# Designing a minibinder against a four helix bundle protein

Target sequence: MYNKNNNFTALIVWQKAHNFVLGVYKITSKFPKEEIYILTSQFRKAAISIPANIAEGYKKSGKKDKIQFYDIAQGSLEECRYYIILSNDLEYGKFEELYQKLEEVSKLLSKYSSTIKNSEF

Starting binder sequence: SIINALMKSALRRLLPILRRLRRIARRRRRRASSGSEEAEEAEENEQEANQLMLQAYDVKATIDAGGDVEDNMEYLIDIIEKTIDLIIKVLQ

Backbone model:
Amino acid sequence: MYNKNNNFTALIVWQKAHNFVLGVYKITSKFPKEEIYILTSQFRKAAISIPANIAEGYKKSGKKDKIQFYDIAQGSLEECRYYIILSNDLEYGKFEELYQKLEEVSKLLSKYSSTIKNSEF
Amino acid sequence: SIINALMKSALRRLLPILRRLRRIARRRRRRASSGSEEAEEAEENEQEANQLMLQAYDVKATIDAGGDVEDNMEYLIDIIEKTIDLIIKVLQ
């Protein structure tokens, strides 16, 4: 379904970011209930921001504006990296699979953004 | 891999074509009467060229990141097919 659209859902970098968000929701659903308005909320918000900003950058007309949104997505990705570290140190779950998804998104987003920055777009 | 190198070679040839299509569409949009059907069509073609360029950069990133070769190839073929469709629209 995603791959056939001629919008941001065609982007593999977006699809991988979206899949990461689904993983964050799945694992944070098992967090202690006292975290609902703290770590669970913050982690999910940062995760959502990644594909949301990729989608927003896709629609912007100028290269500078696109890169600004991709920079925001990269910042949110680093925030998620911290939340994985924190959640793991708090022993809230097993984060190896989620971390591998994060690293895949990190690599793709970095290459996608740098290619656009260095291009004649 | 040999296939990855061929895909990147295809991308190097595809991107200039997309930039040229965008330039042609942009010129037509600028020459058309504001709000006309011609201006709207040219704007849509310009936007499609932009979108296909972004998809080309995306598939390049997935190739460079070591993504699945068959998935990357299917993605690239889809971009090429859409580019051919855009060529036809722009030439009309």
């Amino acid at each position: 379904m995603y791959n056939k659209n001629n919008n941001f859902t065609a982007l593999i970098v977006w699809q991988k970011a979206h899949n990461f968000v689904l993983g964050v929701y799945k694992i944070t659903s098992k967090f202690p209930k006292e975290e609902i308005y703290i770590l669970t909320s913050q982690f999910r918000k940062a995760a959502i921001s990644i594909p949301a900003n990729i989608a927003e950058g896709y629609k912007k007309s100028g290269k500078k504006d696109k890169i600004q949104f991709y920079d925001i997505a990269q910042g949110s990705l680093e925030e998620c990296r911290y939340y994985i570290i924190l959640s793991n140190d708090l022993e809230y779950g097993k984060f190896e699979e989620l971390y591998q998804k994060l690293e895949e998104v990190s690599k793709l987003l970095s290459k996608y953004s740098s290619t656009i920055k260095n291009s004649e777009f | 891999s040999i296939i990855n190198a061929l895909m990147k070679s295809a991308l190097r040839r595809l991107l200039p074509i997309l930039r040229r299509l965008r330039r042609i569409a942009r010129r037509r949009r600028r020459r058309a009467s504001s709000g006309s059907e011609e201006a709207e069509e040219a704007e849509e073609n310009e936007q499609e060229a932009n979108q296909l360029m972004l998809q080309a950069y995306d598939v390049k990133a997935t190739i460079d990141a070591g993504g699945d070769v068959e998935d990357n190839m299917e993605y690239l073929i889809d971009i090429i097919e859409k580019t051919i469709d855009l060529i036809i629209k722009v030439l009309q």

All structures and effects on binding described here are computational predictions, not measurements.

## The middle of the binder's second helix

The first step combines L54S and K82F, and predicted binding is essentially unchanged. The binder's Leu54 lies against target Tyr58, Lys66, Ile116 and Phe121. Serine keeps Tyr58 and hydrogen-bonds to Lys66, perhaps offsetting the lost hydrophobic contact. On the binder's third helix, Phe82 only grazes the target, as lysine did. Neither replacement is kept.

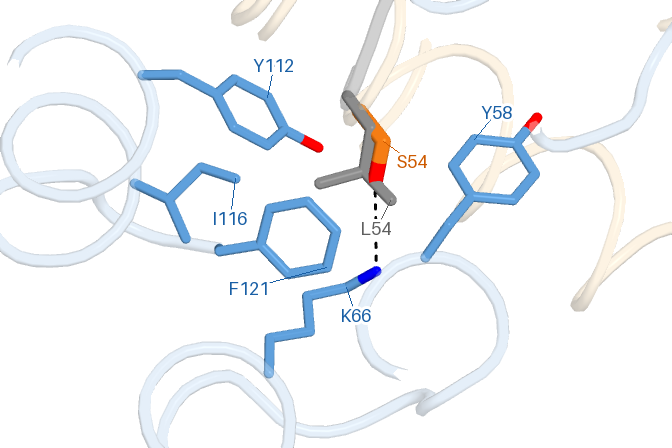
L54S near target Tyr58, Lys66, Ile116 and Phe121, with the old side chain gray, the new one orange and target residues blue. Here and below, any dashes link polar atoms that lie close in one sampled model; the description keeps to bonds found in a majority of the models.

L54F with Y57K greatly reduces predicted binding. No reliable bound arrangement emerges, so there are no new contacts to examine. Crowding at binder position 54 could be responsible, as could losing the Tyr57 ring, which covers target residues including Thr115, Ile116 and Phe121.

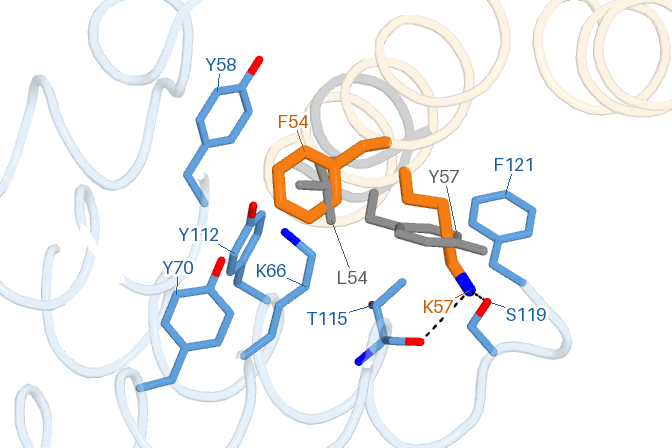
L54F and Y57K with target Tyr58, Lys66, Tyr112, Thr115 and Phe121.

Next comes Q55R, which improves predicted binding. The binder's Gln55 hydrogen-bonds to target Asn6 and Tyr58, whereas arginine here retains only the contact with Ala10. Nearby, binder Tyr75 trades a hydrogen bond to the Ala10 backbone for one to target Gln15. These shifts do not clearly explain the gain, but Arg55 joins the running best.

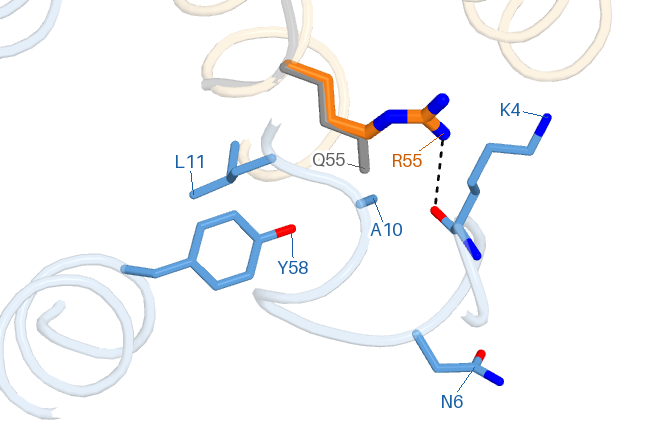
Q55R beside target Asn6, Ala10 and Tyr58.

## The first helix and neighbors along the interface

With R19N, predicted binding is reduced. Arg19, on the binder's first helix, forms a salt bridge with target Glu120. The shorter, neutral asparagine hardly reaches that glutamate, suggesting that the charge pair matters.

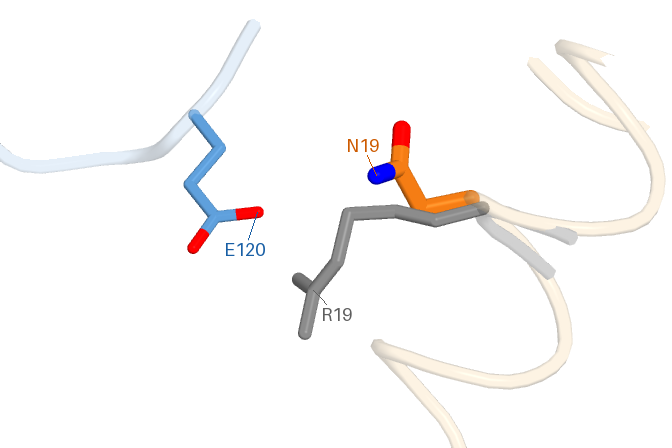
R19N opposite target Glu120.

Pairing Q51V with R55W brings a large reduction in predicted binding. Valine largely gives up the contact that binder Gln51 makes with target Tyr58. Tryptophan still meets target Ala10, but the binder loses its Leu54 contact with Ile116 and its Tyr75 bond to Gln15. Either replacement may be responsible.

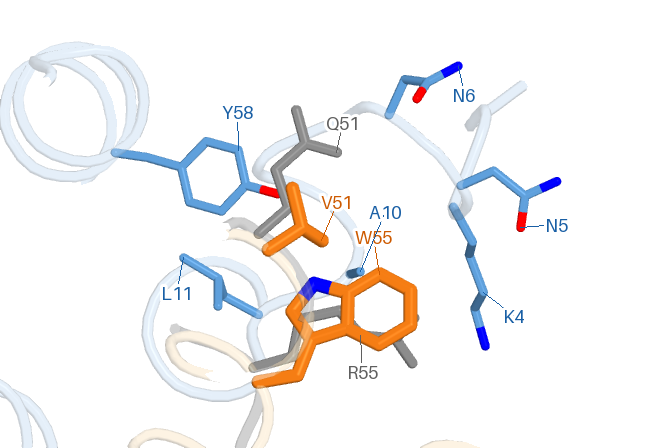
R55W and Q51V with target Asn6, Ala10 and Tyr58.

Q47K and Y75N together reduce predicted binding. Binder position 47, previously without a stable contact, now places a positive charge near target Lys59. Asn75 touches target Ile12 and Asn3 but loses the tyrosine's bond to Gln15. Both repulsion and the lost bond are plausible costs.

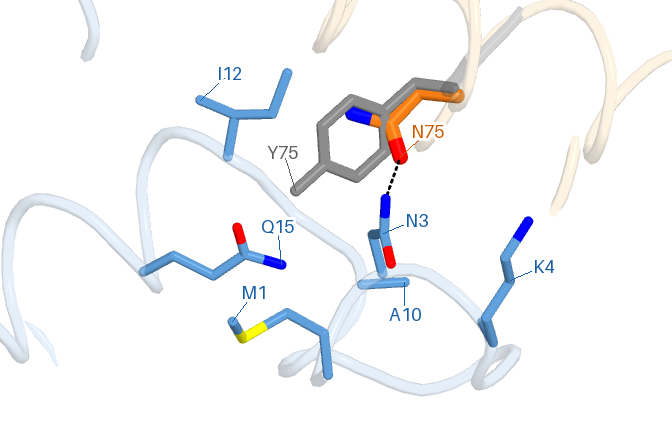
Y75N near target Asn3, Ile12 and Gln15.

N50I also leaves predicted binding reduced. At this second-helix site, asparagine and isoleucine both rest against target Phe121, and binder Tyr57 even regains contact with Tyr112. The contacts do not account for the decline.

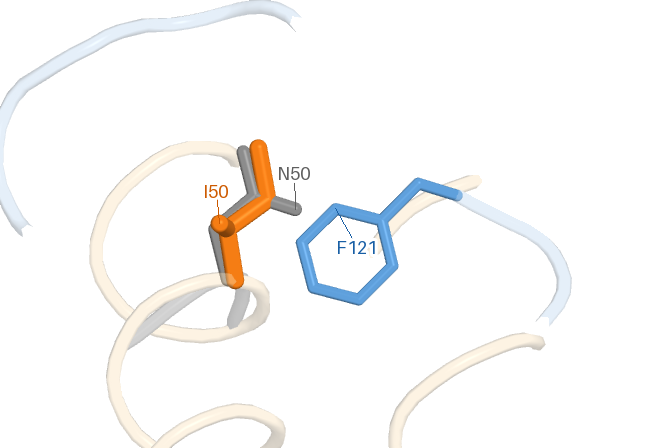
N50I beside target Phe121.

After R55E, predicted binding is again reduced. Glutamate keeps the contact with target Ala10, and binder Asp78 gains a salt bridge to target Lys4. However, binder Tyr75 swaps its bond to Gln15 for one to the Ala10 backbone. Arginine may support a better arrangement of this region.

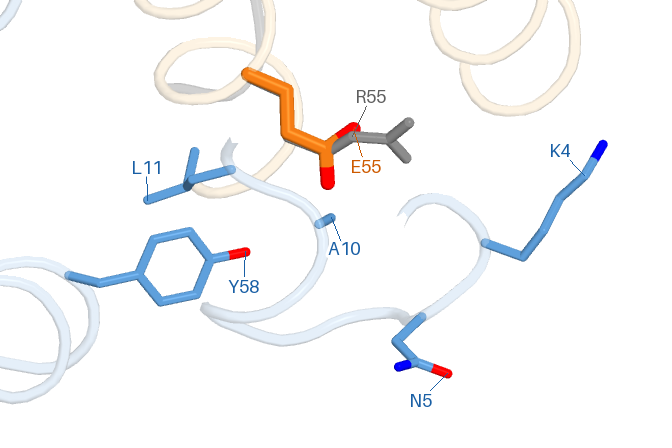
R55E near target Lys4, Ala10 and Tyr58.

## Along the second helix and across to the third

A65V improves predicted binding. In the running best, Ala65 at the end of the binder's second helix only brushes target Leu108. Valine reaches Lys107 and Lys111, and its extra methyl groups probably suit the hydrocarbon stems of those lysines. Although binder Thr62 loses contact with Leu108, Val65 is carried forward with Arg55.

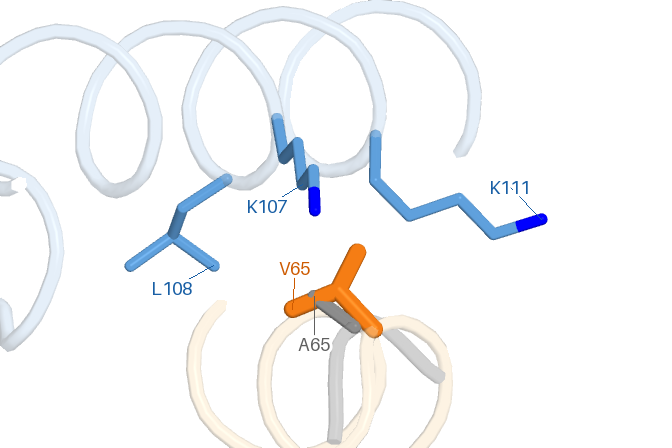
A65V among target Lys107, Leu108 and Lys111.

The step combining N50M and T62I reduces predicted binding. Methionine extends beyond target Phe121 to Ser61 and Lys66, while isoleucine adds target Leu108 to the threonine's contact with Ile12. Binder Tyr75 loses its bond to Gln15, which may matter, but broader contact evidently does not guarantee a better prediction.

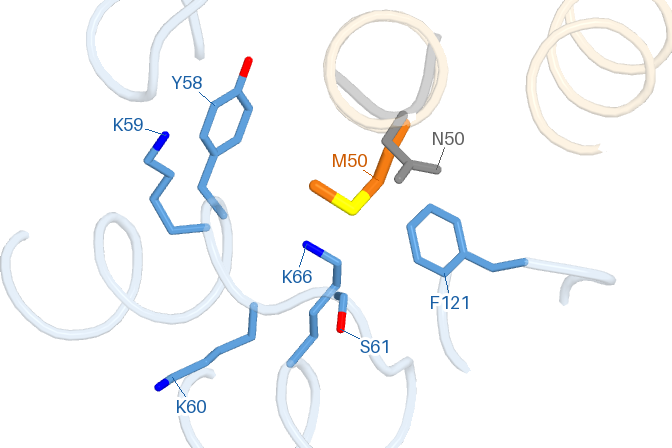
N50M near target Ser61, Lys66 and Phe121.

Tried alone, L54S leaves predicted binding about the same. Serine again keeps target Tyr58 and hydrogen-bonds to Lys66 while giving up Ile116 and Phe121. Binder Asn50 also slips away from Phe121. A large hydrophobic side chain seems dispensable here, though the running best retains Leu54.

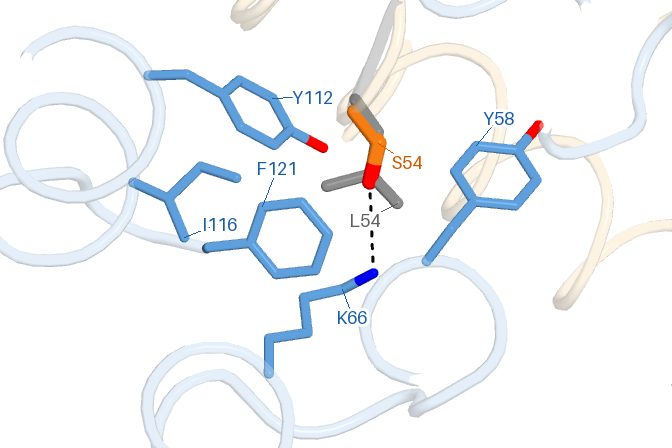
L54S with target Tyr58, Lys66, Ile116 and Phe121.

K82Q makes no appreciable difference to predicted binding. The binder's Lys82 skims target Lys4 and Asn6, and glutamine forms a hydrogen bond to Asn6. Such a peripheral bond may be worth little in competition with water. Lys82 stays.

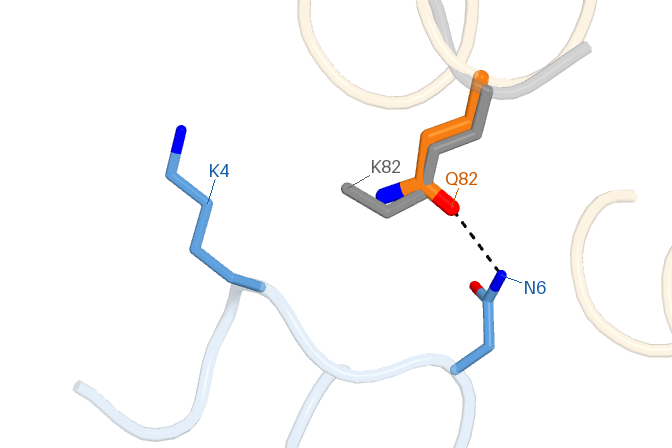
K82Q near target Lys4 and Asn6.

## The two ends of the binding surface

R19K together with R22H reduces predicted binding. Lysine preserves the charge of binder Arg19 but not its salt bridge to target Glu120. His22 loses the arginine's faint contact with Glu120 and Phe121. Given R19N, the missing salt bridge is the likelier cause, with arginine's reach perhaps mattering alongside its charge.

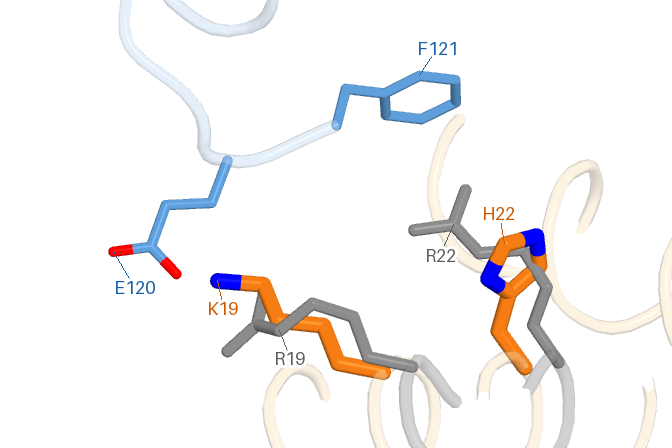
R19K and R22H facing target Glu120 and Phe121.

Predicted binding is sharply reduced by V65S. Serine still touches target Lys107 and makes a backbone hydrogen bond with it, but loses Lys111. With valine also outperforming alanine, this binder position appears to favor nonpolar bulk.

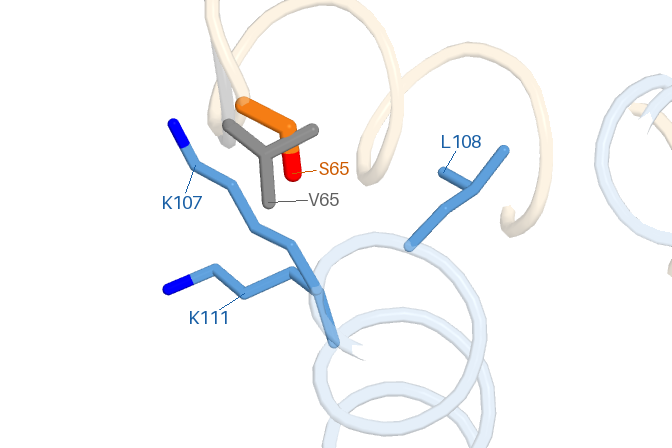
V65S with target Lys107, Leu108 and Lys111.

When R22N accompanies Y57L, predicted binding is reduced. Binder Asn22 makes no lasting contact, though arginine made little. Leu57 still meets target Thr115, Ile116 and Ser119, but lacks the tyrosine's contact with Phe121 and its hydrogen bond to Ser119. Those losses may explain the result, although this step cannot separate the replacements.

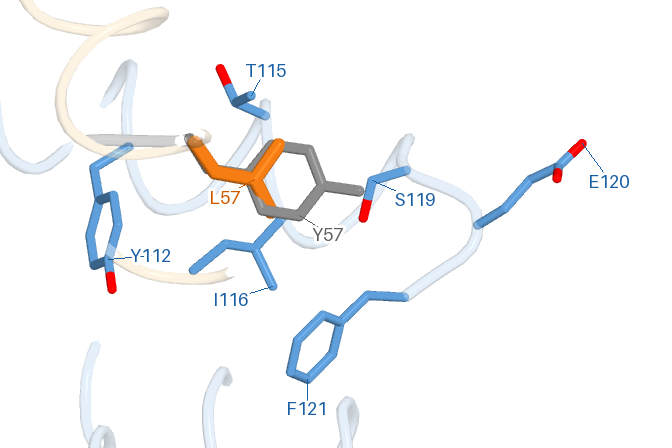
Y57L near target Thr115, Ile116, Ser119 and Phe121.

## The second helix and its flanking sites

E48Y plus R55K reduces predicted binding. Binder Tyr48 loses the glutamate's slight contact with target Asn6. In the current running best, Arg55 hydrogen-bonds to Asn6 and touches Ala10, while lysine instead bonds to the target's Asn5 backbone. Binder Tyr75 again lets go of Gln15. Positive charge alone may not substitute for arginine, though E48Y could contribute.

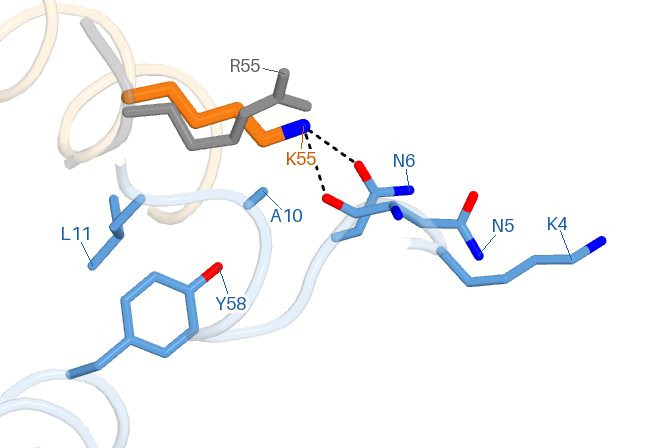
R55K near target Asn5, Asn6 and Ala10.

Y57S on its own greatly reduces predicted binding. Serine barely reaches the target surface that tyrosine covers at Thr115, Ile116 and Phe121, and the bond to Ser119 disappears. Binder Asn50 also loses Phe121. The large ring seems to anchor this part of the interface.

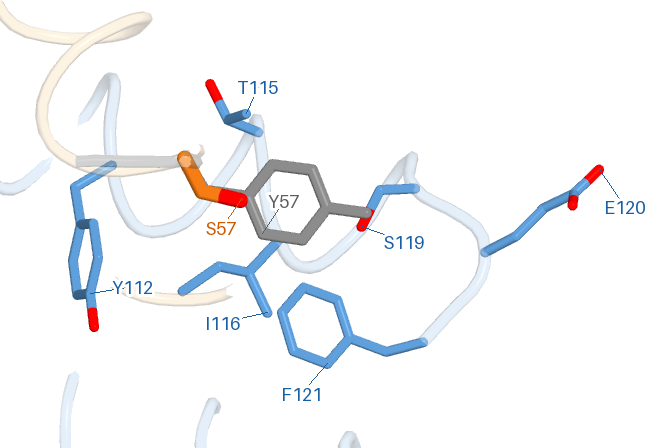
Y57S with target Thr115, Ile116, Ser119 and Phe121.

Combining R19E and A61L reduces predicted binding severely, leaving no dependable model of the complex. Glutamate at binder position 19 would face the like charge of target Glu120. Leucine might not fit where binder Ala61 nestles against target Lys111 and Tyr112. Both explanations remain conjecture.

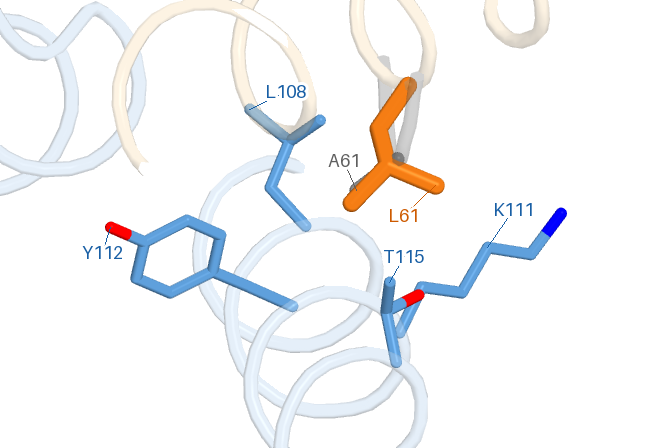
A61L beside target Leu108, Lys111, Tyr112 and Thr115.

Q51Y with N72V improves predicted binding. Binder Tyr51 maintains the glutamine's contact with target Tyr58 and adds a hydrogen bond to Lys59, a natural role for a ring tipped with a hydroxyl. Val72, on the third helix, loses the asparagine's marginal contact with target Ile12. Tyr51 offers the more visible explanation, but neither is tested alone, and both are kept.

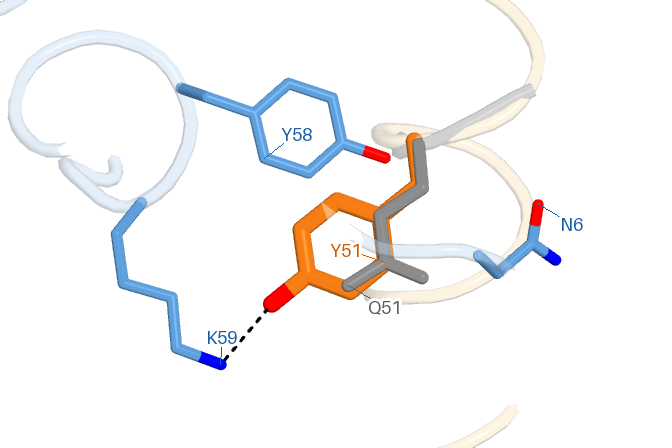
Q51Y near target Asn6, Tyr58 and Lys59.

## What the target favors

The overall best design carries Q51Y, Q55R, A65V and N72V. Its predicted binding is greatly improved over the start, and its interface is modelled with confidence.

Final binder sequence: SIINALMKSALRRLLPILRRLRRIARRRRRRASSGSEEAEEAEENEQEANYLMLRAYDVKATIDVGGDVEDVMEYLIDIIEKTIDLIIKVLQ

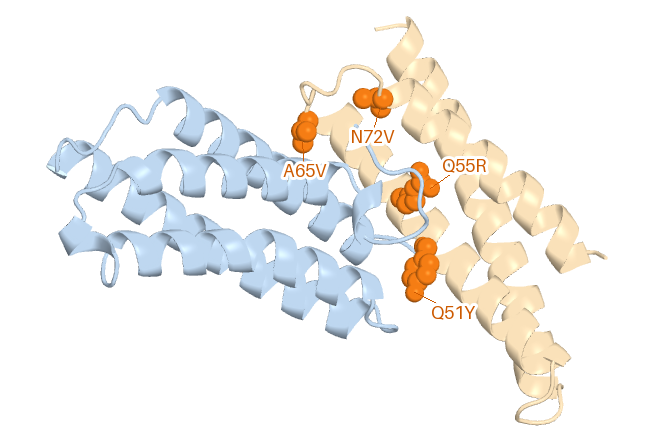
The final complex, with the target pale blue, the binder pale orange and side chains that differ from the start as orange spheres.

The predictions favor an interface carried by the binder's second helix. They call for a large aromatic residue at 57, where tyrosine covers target Thr115, Ile116 and Phe121 and bonds to Ser119. At 65 they prefer nonpolar valine, which finally sits against target Leu108 and Lys111. Arginine is the best residue tried at 55, beside target Asn6 and Ala10, and tyrosine looks suitable at 51, beside Tyr58 and Lys59. Binder Asp58 bonds to the backbone of target Ile12 and Val13 in both the starting and final designs, although its importance is untested.

On the flanks, the predictions favor binder Arg19 paired with target Glu120 and, less certainly, Tyr75 bonded to target Gln15. Binder position 54 tolerates serine and 82 tolerates glutamine. The clearest things to avoid are serine at 57 or 65, asparagine at 19, glutamate at 55 and isoleucine at 50. Evidence from paired replacements also suggests caution with larger side chains at 54 or 61, and with like charges facing target Lys59 or Glu120.